Substitutions in a minibinder against thiamine-phosphate pyrophosphorylase

The target is thiamine-phosphate pyrophosphorylase from Reichenbachiella.

Target sequence: MKTIVITPEAQAKGEIETCNLLLQSNIERLHVRKPFASAESLKDYVEQLDSRYYSKISLHSHHELVDEMELGGKHFKSNQEVNAKSLASKSFHSFDEIENESTPLSYGFLSPIFESISKVCYAGEFDQMELKKWLRRFNRFPVYALGGMTADKTHVVRDMGFEGMALLGDLWSDSIVSKRIEKVASVLNA

Starting binder: MGDEIEDFLDASGDEEAARLFREARARHGGFMTSANMEELIEALEEEHPIVAAFLRDQVENPI

Folding the sequences together gives this model.
């Protein structure tokens, strides 16, 4: 399954090593999300990543660094206007938000698809039957599933019609680098 | 689009709130979580309500 990985807000143990191994793998992109970091801190972080794979990196903040360091893309929050074209992605939290986006994005995130507590119909904003119906109609850009993504959900996410999944919370809950890599490999091979 | 928090802090004229934010971020090695921000917001609400409201808006907009 097509896979995007998003970094945790705080730096995790072995995070840089994990990211460099993932960049060498078949993931589509690494999304560096450090929402409250300074431009200097974010630049220092990206400089620890393997520059051979900078085209696979998207930034959620300090978008000027994407151009400066020749990174892969800019990611926009749902309340932001997109001011980039061919390398832009955006977060969406409802069908209305995503349908109202007029910019030709490279892809979007739709979240949260699953809650950590597993109350899908009540805790999440999306019903699975409605998702499948909506994804069959929507074709303006690829849509990745985000929120509660785990390897055992790859079949459900594919059957709903998502382009792929974005990994965050479950992935980084593992403290061991090799276990993180195995988990991502399991999603990639599914 | 990169420095919205720094731009707001500079425009606010609230030098104490700006210092407290930058000190909190430094204490967390430059990478604050949303939970770290909530703690800071709570500490700011009584004496720095305009900055606290802005920071809360930044936290309440998830990916």
């Amino acid at each position: 399954m097509k896979t995007i990985v998003i970094t945790p807000e705080a730096q995790a143990k072995g995070e840089i090593e994990t990211c460099n191994l993932l960049l060498q793998s078949n993931i589509e992109r690494l999304h560096v999300r450090k929402p409250f970091a300074s431009a200097e801190s974010l630049k220092d972080y990206v400089e620890q990543l393997d520059s051979r794979y900078y085209s696979k990196i998207s930034l959620h903040s300090h978008h000027e660094l994407v151009d400066e360091m020749e990174l892969g893309g800019k990611h926009f929050k749902s309340n932001q206007e997109v001011n980039a074209k061919s390398l832009a992605s955006k977060s969406f939290h409802s069908f209305d938000e995503i349908e109202n986006e007029s910019t030709p994005l490279s892809y979007g995130f739709l979240s949260p698809i699953f809650e950590s507590i597993s109350k899908v119909c009540y805790a999440g904003e999306f019903d699975q039957m409605e998702l499948k119906k909506w994804l069959r109609r929507f074709n303006r850009f690829p849509v990745y599933a985000l929120g509660g993504m785990t390897a055992d959900k790859t079949h459900v996410v594919r059957d709903m019609g998502f382009e792929g999944m974005a990994l965050l919370g479950d992935l980084w809950s593992d403290s061991i680098v090799s276990k993180r890599i195995e988990k991502v490999a399991s999603v990639l091979n599914a | 689009m990169g420095d919205e928090i720094e731009d707001f802090l500079d425009a606010s004229g609230d030098e104490e709130a700006a210092r407290l934010f930058r000190e909190a971020r430094a204490r967390h090695g430059g990478f604050m979580t949303s939970a770290n921000m909530e703690e800071l917001i709570e500490a700011l609400e009584e004496e720095h309500p305009i900055v606290a409201a802005f920071l809360r808006d930044q936290v309440e907009n998830p990916i």

All structures and effects on binding described here are computed predictions, not measurements.

1. The first substitution is p.Met1Asn, and the resulting binder is predicted to be about as tight as the starting design. Met1 lies against target Phe76 and Gln80, whereas the smaller, polar Asn1 rests on target Ser61. The methionine's contacts appear replaceable, but the starting design remains the running best.

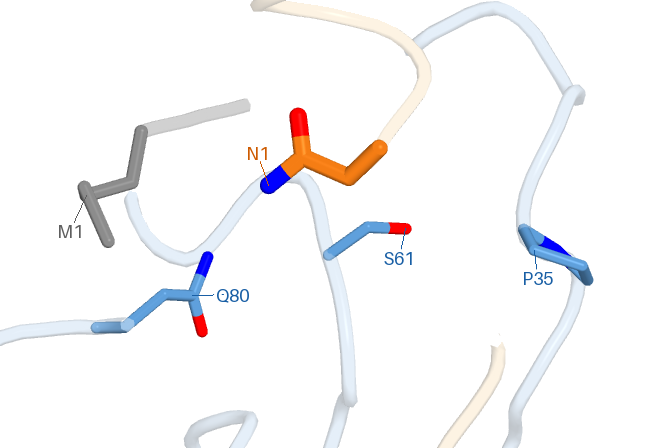
The p.Met1Asn site near target Pro35, Ser61 and Gln80, with the old binder overlaid on the new pose (old side chain gray, new orange, target blue). In every panel, a dashed line is a polar contact in that particular model; only those that persist from model to model count as bonds in the text.

2. The p.Arg25Lys and p.Thr33Ala substitutions greatly reduce predicted affinity. Arg25, in the binder's second helix, hydrogen-bonds to the backbone of target Phe36 and lies against target Ser38; lysine keeps the charge but only grazes both. Ala33 also loosens the contact with target Ala10, so either change could be responsible.

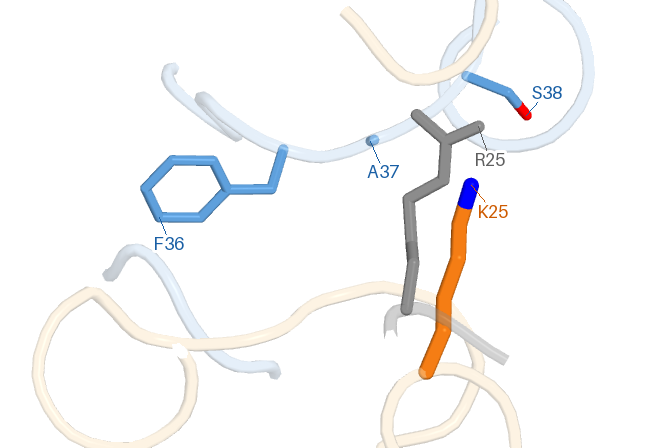
The p.Arg25Lys site with target Phe36, Ala37 and Ser38.

3. In silico, the affinity of the variant with p.Arg25Ile and p.Thr33Asn declines relative to the running best. Asn33 preserves the contact with target Ala10, but isoleucine has no side-chain donor to replace arginine's hydrogen bond. Binder Met32 also slips off target Phe36.

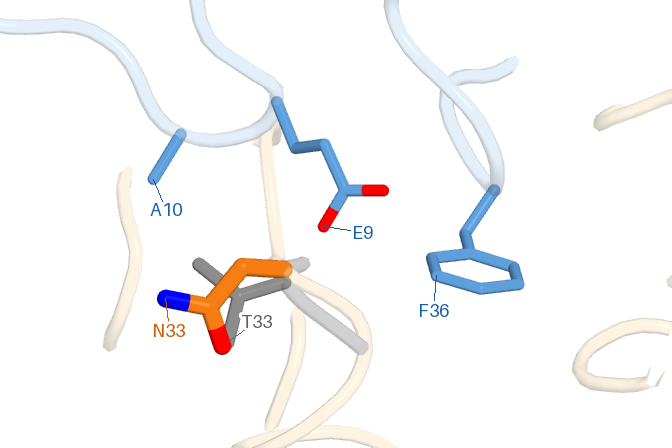
The p.Thr33Asn site with target Glu9, Ala10 and Phe36.

4. Per the model, p.Arg25Glu with p.Val59Asp probably lowers affinity. Glutamate cannot donate the lost hydrogen bond to the target backbone. Asp59, in the fourth helix, still meets target Phe36, but sets a carboxylate against an aromatic ring, a plausibly poorer match than valine.

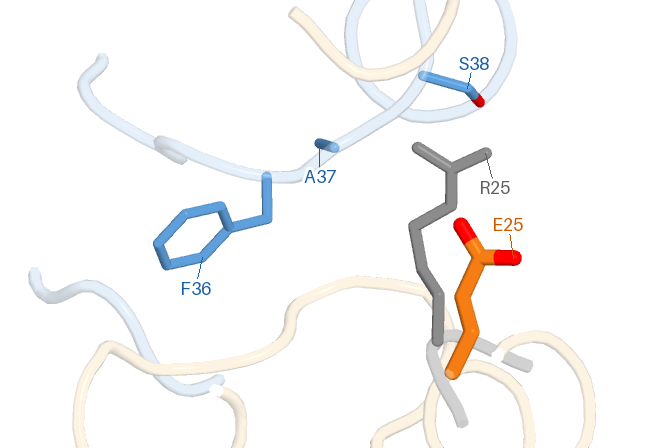
The p.Arg25Glu site with target Phe36, Ala37 and Ser38.

5. With p.Arg25Lys and p.Met32Val, the modelled association seems to deteriorate sharply. Lysine again misses the hydrogen bond, and the shorter Val32 scarcely reaches target Phe36. Every replacement of Arg25 so far loses that bond, which suggests it matters in this pose, although none is tested alone.

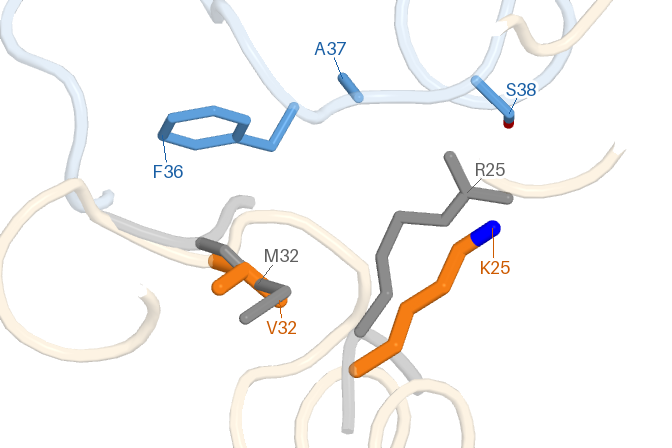
The p.Arg25Lys and p.Met32Val sites with target Phe36, Ala37 and Ser38.

6. Next comes p.Met32Leu, and the resulting binder is predicted to be about as tight as the running best. Leucine, hydrophobic and longer than valine, maintains this loop's contact with target Phe36. It appears to be a fair stand-in for methionine, and the starting design is kept.

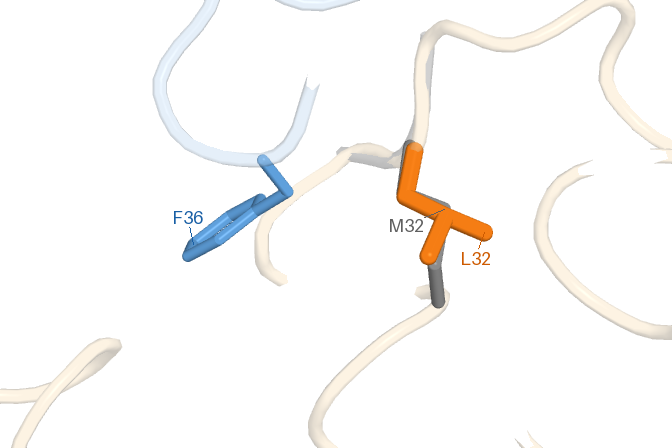
The p.Met32Leu site with target Phe36.

7. The p.Met1Leu and p.Gly2Leu substitutions greatly reduce predicted affinity. Originally, Gly2 just brushes target His62 and Glu64. The variant cannot be placed reliably on the target, so there are no new contacts to interpret. Crowding where glycine opens the first helix is one possibility.

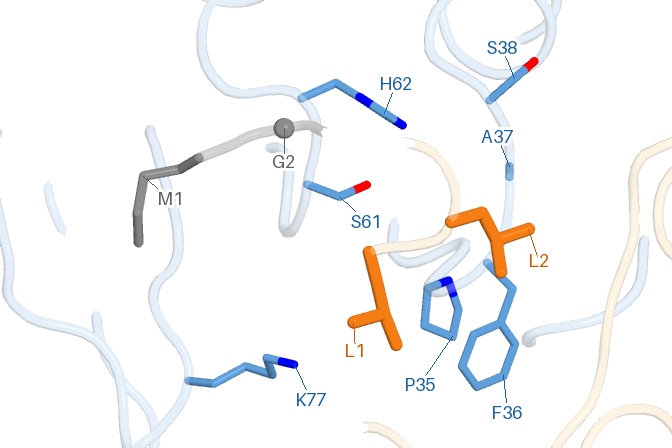
The p.Met1Leu and p.Gly2Leu sites overlaid on the earlier pose, near target Pro35, Phe36, Ser61 and His62.

8. In silico, the affinity of the variant with p.Met1Asn, p.Thr33Ser and p.Pro62Ser improves over the running best. Pro62 only skims target His93, whereas Ser62 makes a backbone hydrogen bond to target Arg33 and nestles against target Pro35 and Phe36. Asn1 meets target His62, and Ser33 eases away from target Ala10.

The pose shifts: binder Gly2 and Asp3 gain hydrogen bonds to the backbones of target Ala37 and Ala39, respectively, while Arg25 loses its bond and Met32 loosens from target Phe36. Removing proline's constraint may help, but Ser62 is not tested alone. All three substitutions enter the running best.

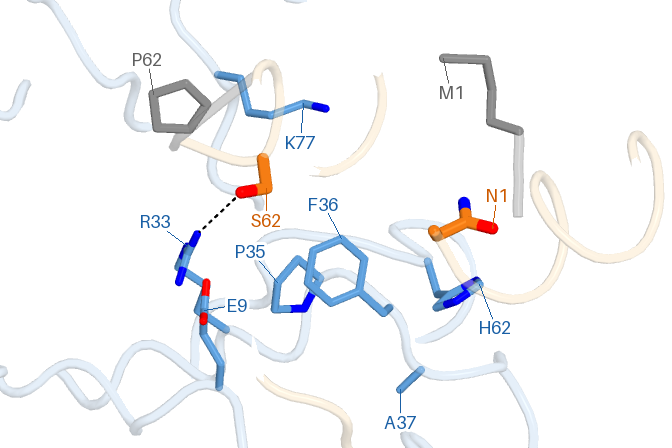
The p.Met1Asn and p.Pro62Ser sites near target Arg33, Pro35, Phe36 and His62, with the old binder overlaid on the new pose.

9. Per the model, combining p.Gly2Lys, p.Asp3Leu and p.Arg25His probably lowers affinity. His25 does hydrogen-bond to the backbone of target Phe36, but the binder's first three residues all lose their contacts, including both bonds just gained there. Releasing the N-terminus may cost more than histidine recovers.

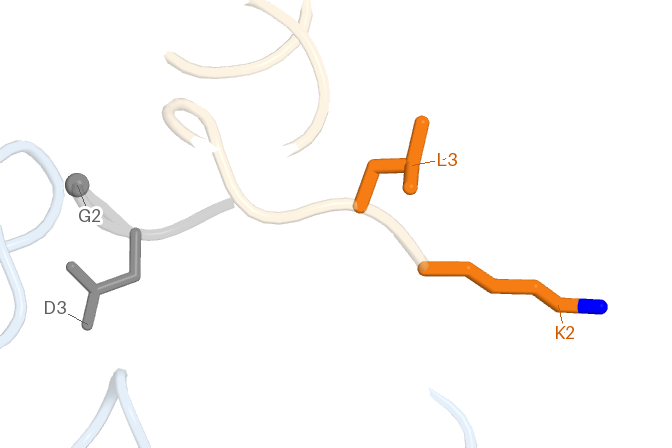
The p.Gly2Lys and p.Asp3Leu sites, with the old binder overlaid on the new pose and no target residue near enough to draw.

10. With p.Ser33Asn, the modelled association seems to deteriorate sharply. Asparagine sits more closely against target Ala10 than serine does, while binder Asp3 loses contact with target Ser38. These modest changes do not explain so large a decline, but they show that closer contact need not be favorable.

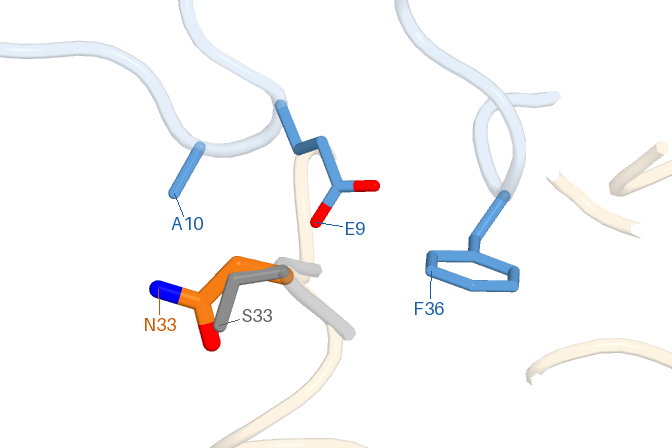
The p.Ser33Asn site with target Glu9, Ala10 and Phe36.

11. This variant combines p.Phe31Ser, p.Met37Val and p.Ile63Met, and is predicted to be a far looser binder than the running best. Phe31 reaches from a loop into a patch formed by target Lys34, Ala37, Ser41 and Tyr45; serine trades all this for a hydrogen bond to the backbone of target Gln11. Val37 still touches target Phe36, and Met63 settles against target Arg33 and Leu146. Losing the ring is a likely cause, though binder Gly2, Val59 and Ser62 also lose contacts.

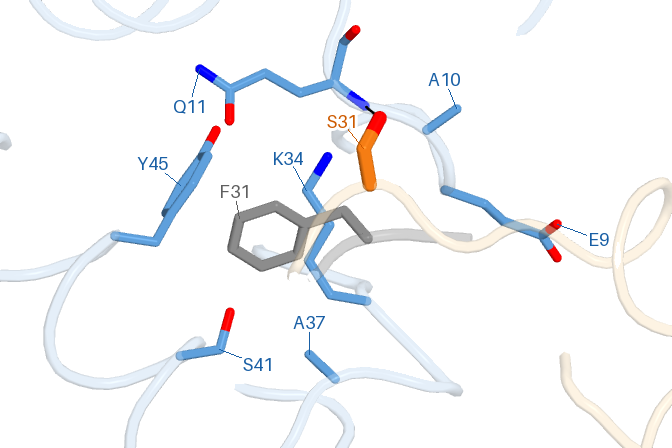
The p.Phe31Ser site with target Gln11, Lys34, Ala37, Ser41 and Tyr45.

12. The p.Asp3Met, p.Phe31Tyr and p.Met37Phe substitutions greatly reduce predicted affinity. Tyr31 keeps phenylalanine's contacts and adds a hydrogen bond to the backbone of target Ser41, while Phe37 stays against target Phe36. However, the pose shifts and the binder's first three residues lose their hold. Local gains may be outweighed elsewhere, and no single substitution can be blamed.

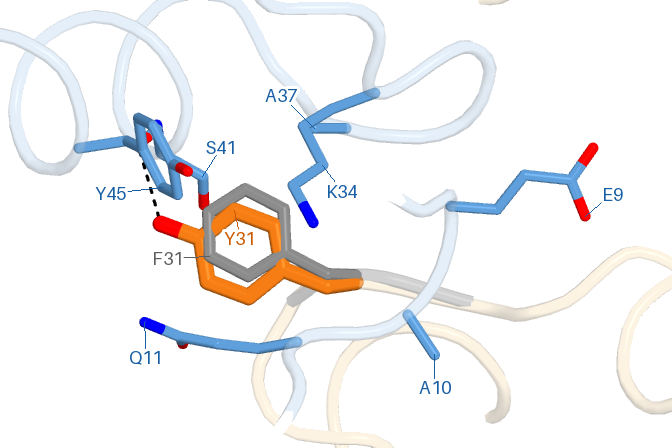
The p.Phe31Tyr site with target Lys34, Ala37, Ser41 and Tyr45.

13. In silico, the affinity of the variant with p.Asn36Phe, p.Met37Ile and p.Ile63Glu declines relative to the running best. The binder's new Phe36 finds no stable partner, while Ile37 maintains contact with the target's Phe36. Glu63 gains a hydrogen bond to target His93. The contacts give no clear explanation, though an unpartnered ring or a partly buried charge could be costly.

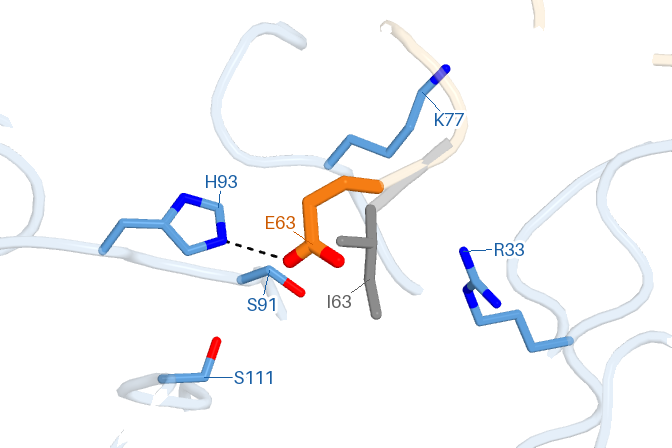
The p.Ile63Glu site with target Arg33, Lys77 and His93.

14. Per the model, p.Gln58Met with p.Ile63Met probably leaves affinity about the same. Like the residues they replace, Met58 only grazes target Phe36, and Met63 only grazes target Arg33, Lys77 and His93. Neither flexible side chain adds a firm contact here, and the running best stays.

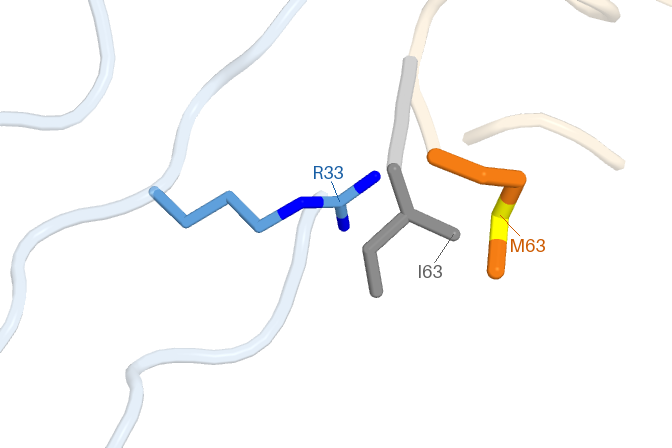
The p.Ile63Met site with target Arg33.

15. With p.Asp3Ala, the modelled association seems to hold. Alanine gives up aspartate's hydrogen bond to target Ala39 and its close contact with target Ser38 and His62. In apparent compensation, binder Asn1 bonds to target Lys77, Gly2 switches its backbone bond from target Ala37 to Pro35, and Arg25 regains its bond to target Phe36. The running best is unchanged.

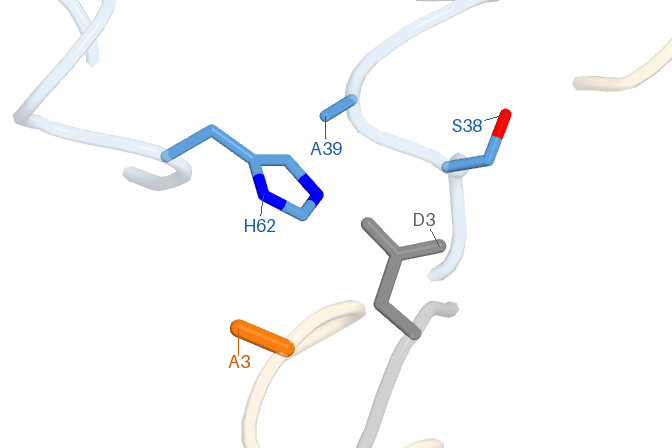
The p.Asp3Ala site with target Ser38, Ala39 and His62.

16. Here p.Asn1Tyr is paired with p.Met32Lys, and the resulting binder is predicted to be far looser than the running best. Beforehand, Asn1 rests on target His62 and Met32 lightly touches target Glu9, Ala10 and Phe36. No dependable pose emerges for the variant, so the effects of added bulk and added charge cannot be separated.

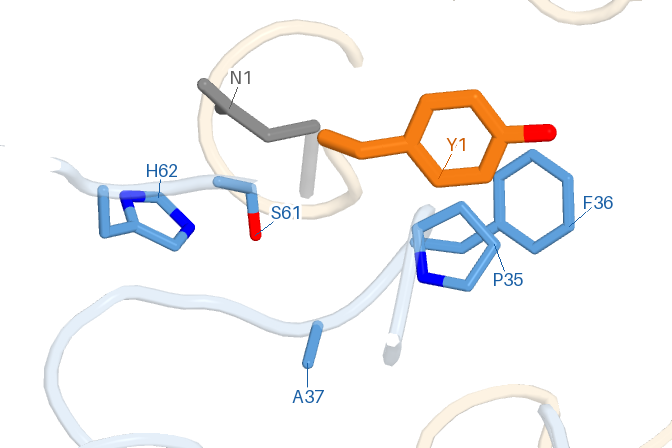
The p.Asn1Tyr site overlaid on the earlier pose, near target Pro35, Phe36, Ser61 and His62.

17. The p.Ile63Trp substitution enhances predicted affinity. Ile63, the binder's last residue, has only glancing contacts in the running best. Tryptophan lies against target Ile6, Arg33, Leu146 and Leu168, and its backbone hydrogen-bonds to that of target Ser78. The broad, rigid indole probably fills this largely hydrophobic pocket better than isoleucine or methionine can. Trp63 is carried forward.

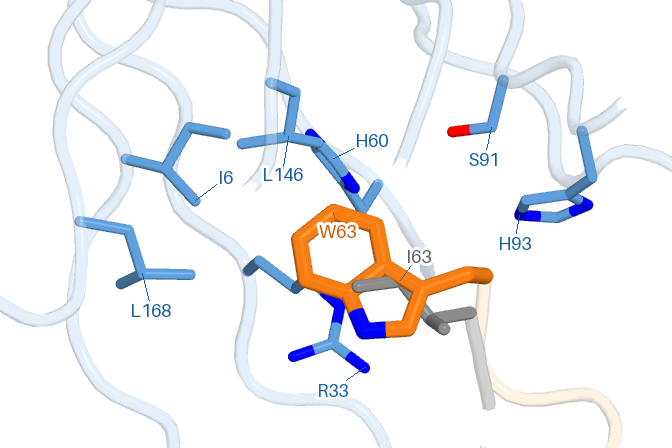
The p.Ile63Trp site with target Ile6, Arg33, Leu146 and Leu168.

18. In silico, the affinity of the variant with p.Asp3Ala and p.Arg22Tyr improves over the running best. Neither arginine nor tyrosine at position 22 holds a lasting target contact. Ala3 again sheds aspartate's contacts, as binder Gly2 bonds to target Pro35, Arg25 recovers its bond to target Phe36, and Glu4 forms a salt bridge with target Lys77. Since p.Asp3Ala alone is neutral before Trp63 arrives, the gain could reflect that new context, an indirect effect of Tyr22, or both. Both substitutions are kept.

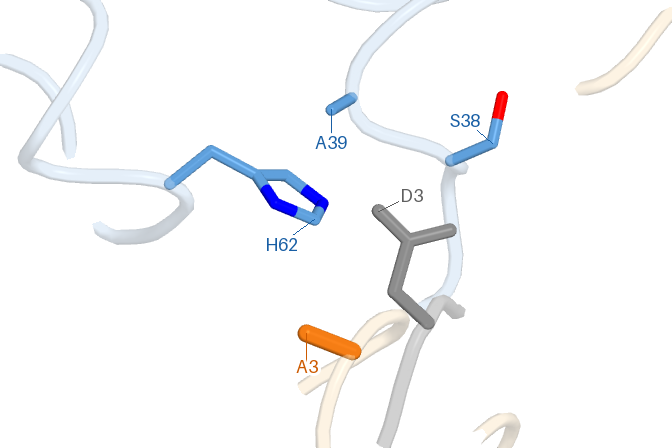
The p.Asp3Ala site with target Ser38, Ala39 and His62.

This last variant is the overall best, with a confidently modelled interface and far better predicted binding than the start. It carries p.Met1Asn, p.Asp3Ala, p.Arg22Tyr, p.Thr33Ser, p.Pro62Ser and p.Ile63Trp.

Final binder: NGAEIEDFLDASGDEEAARLFYEARARHGGFMSSANMEELIEALEEEHPIVAAFLRDQVENSW

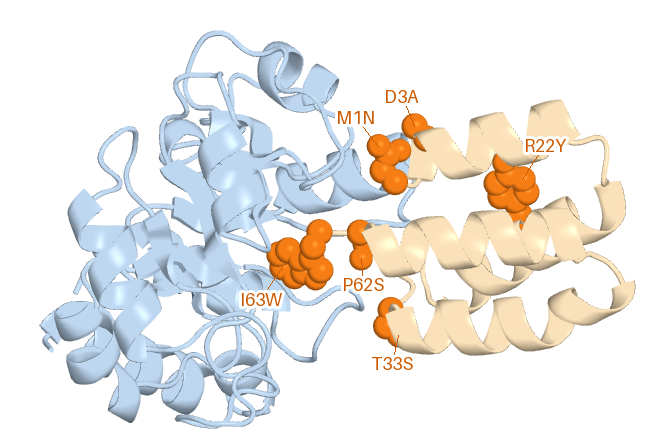
The whole final complex, with the target pale blue, the binder pale orange and the side chains that differ from the start as orange spheres.

For this target, the predictions most clearly favor a large aromatic residue at binder position 63, filling the pocket beside target Ile6, Leu146 and Leu168. They also favor keeping Phe31 against target Tyr45 and its neighbors, and hydrophobic Ile5, Met37 and Val59 around target Phe36, though none of these is tested alone. Polar anchors complete the modelled interface: binder Arg25 to the backbone of target Phe36, Ser34 to target Glu9, Ser62 to target Arg33, Gly2 to target Pro35, and Glu4 to target Lys77.

The predictions argue against replacing Ser33 with asparagine. With less certainty, because the changes come in groups, they disfavor replacing Arg25, even with lysine, removing the ring at position 31, introducing charge at positions 32, 59 or 63, and installing bulky side chains at positions 1 to 3.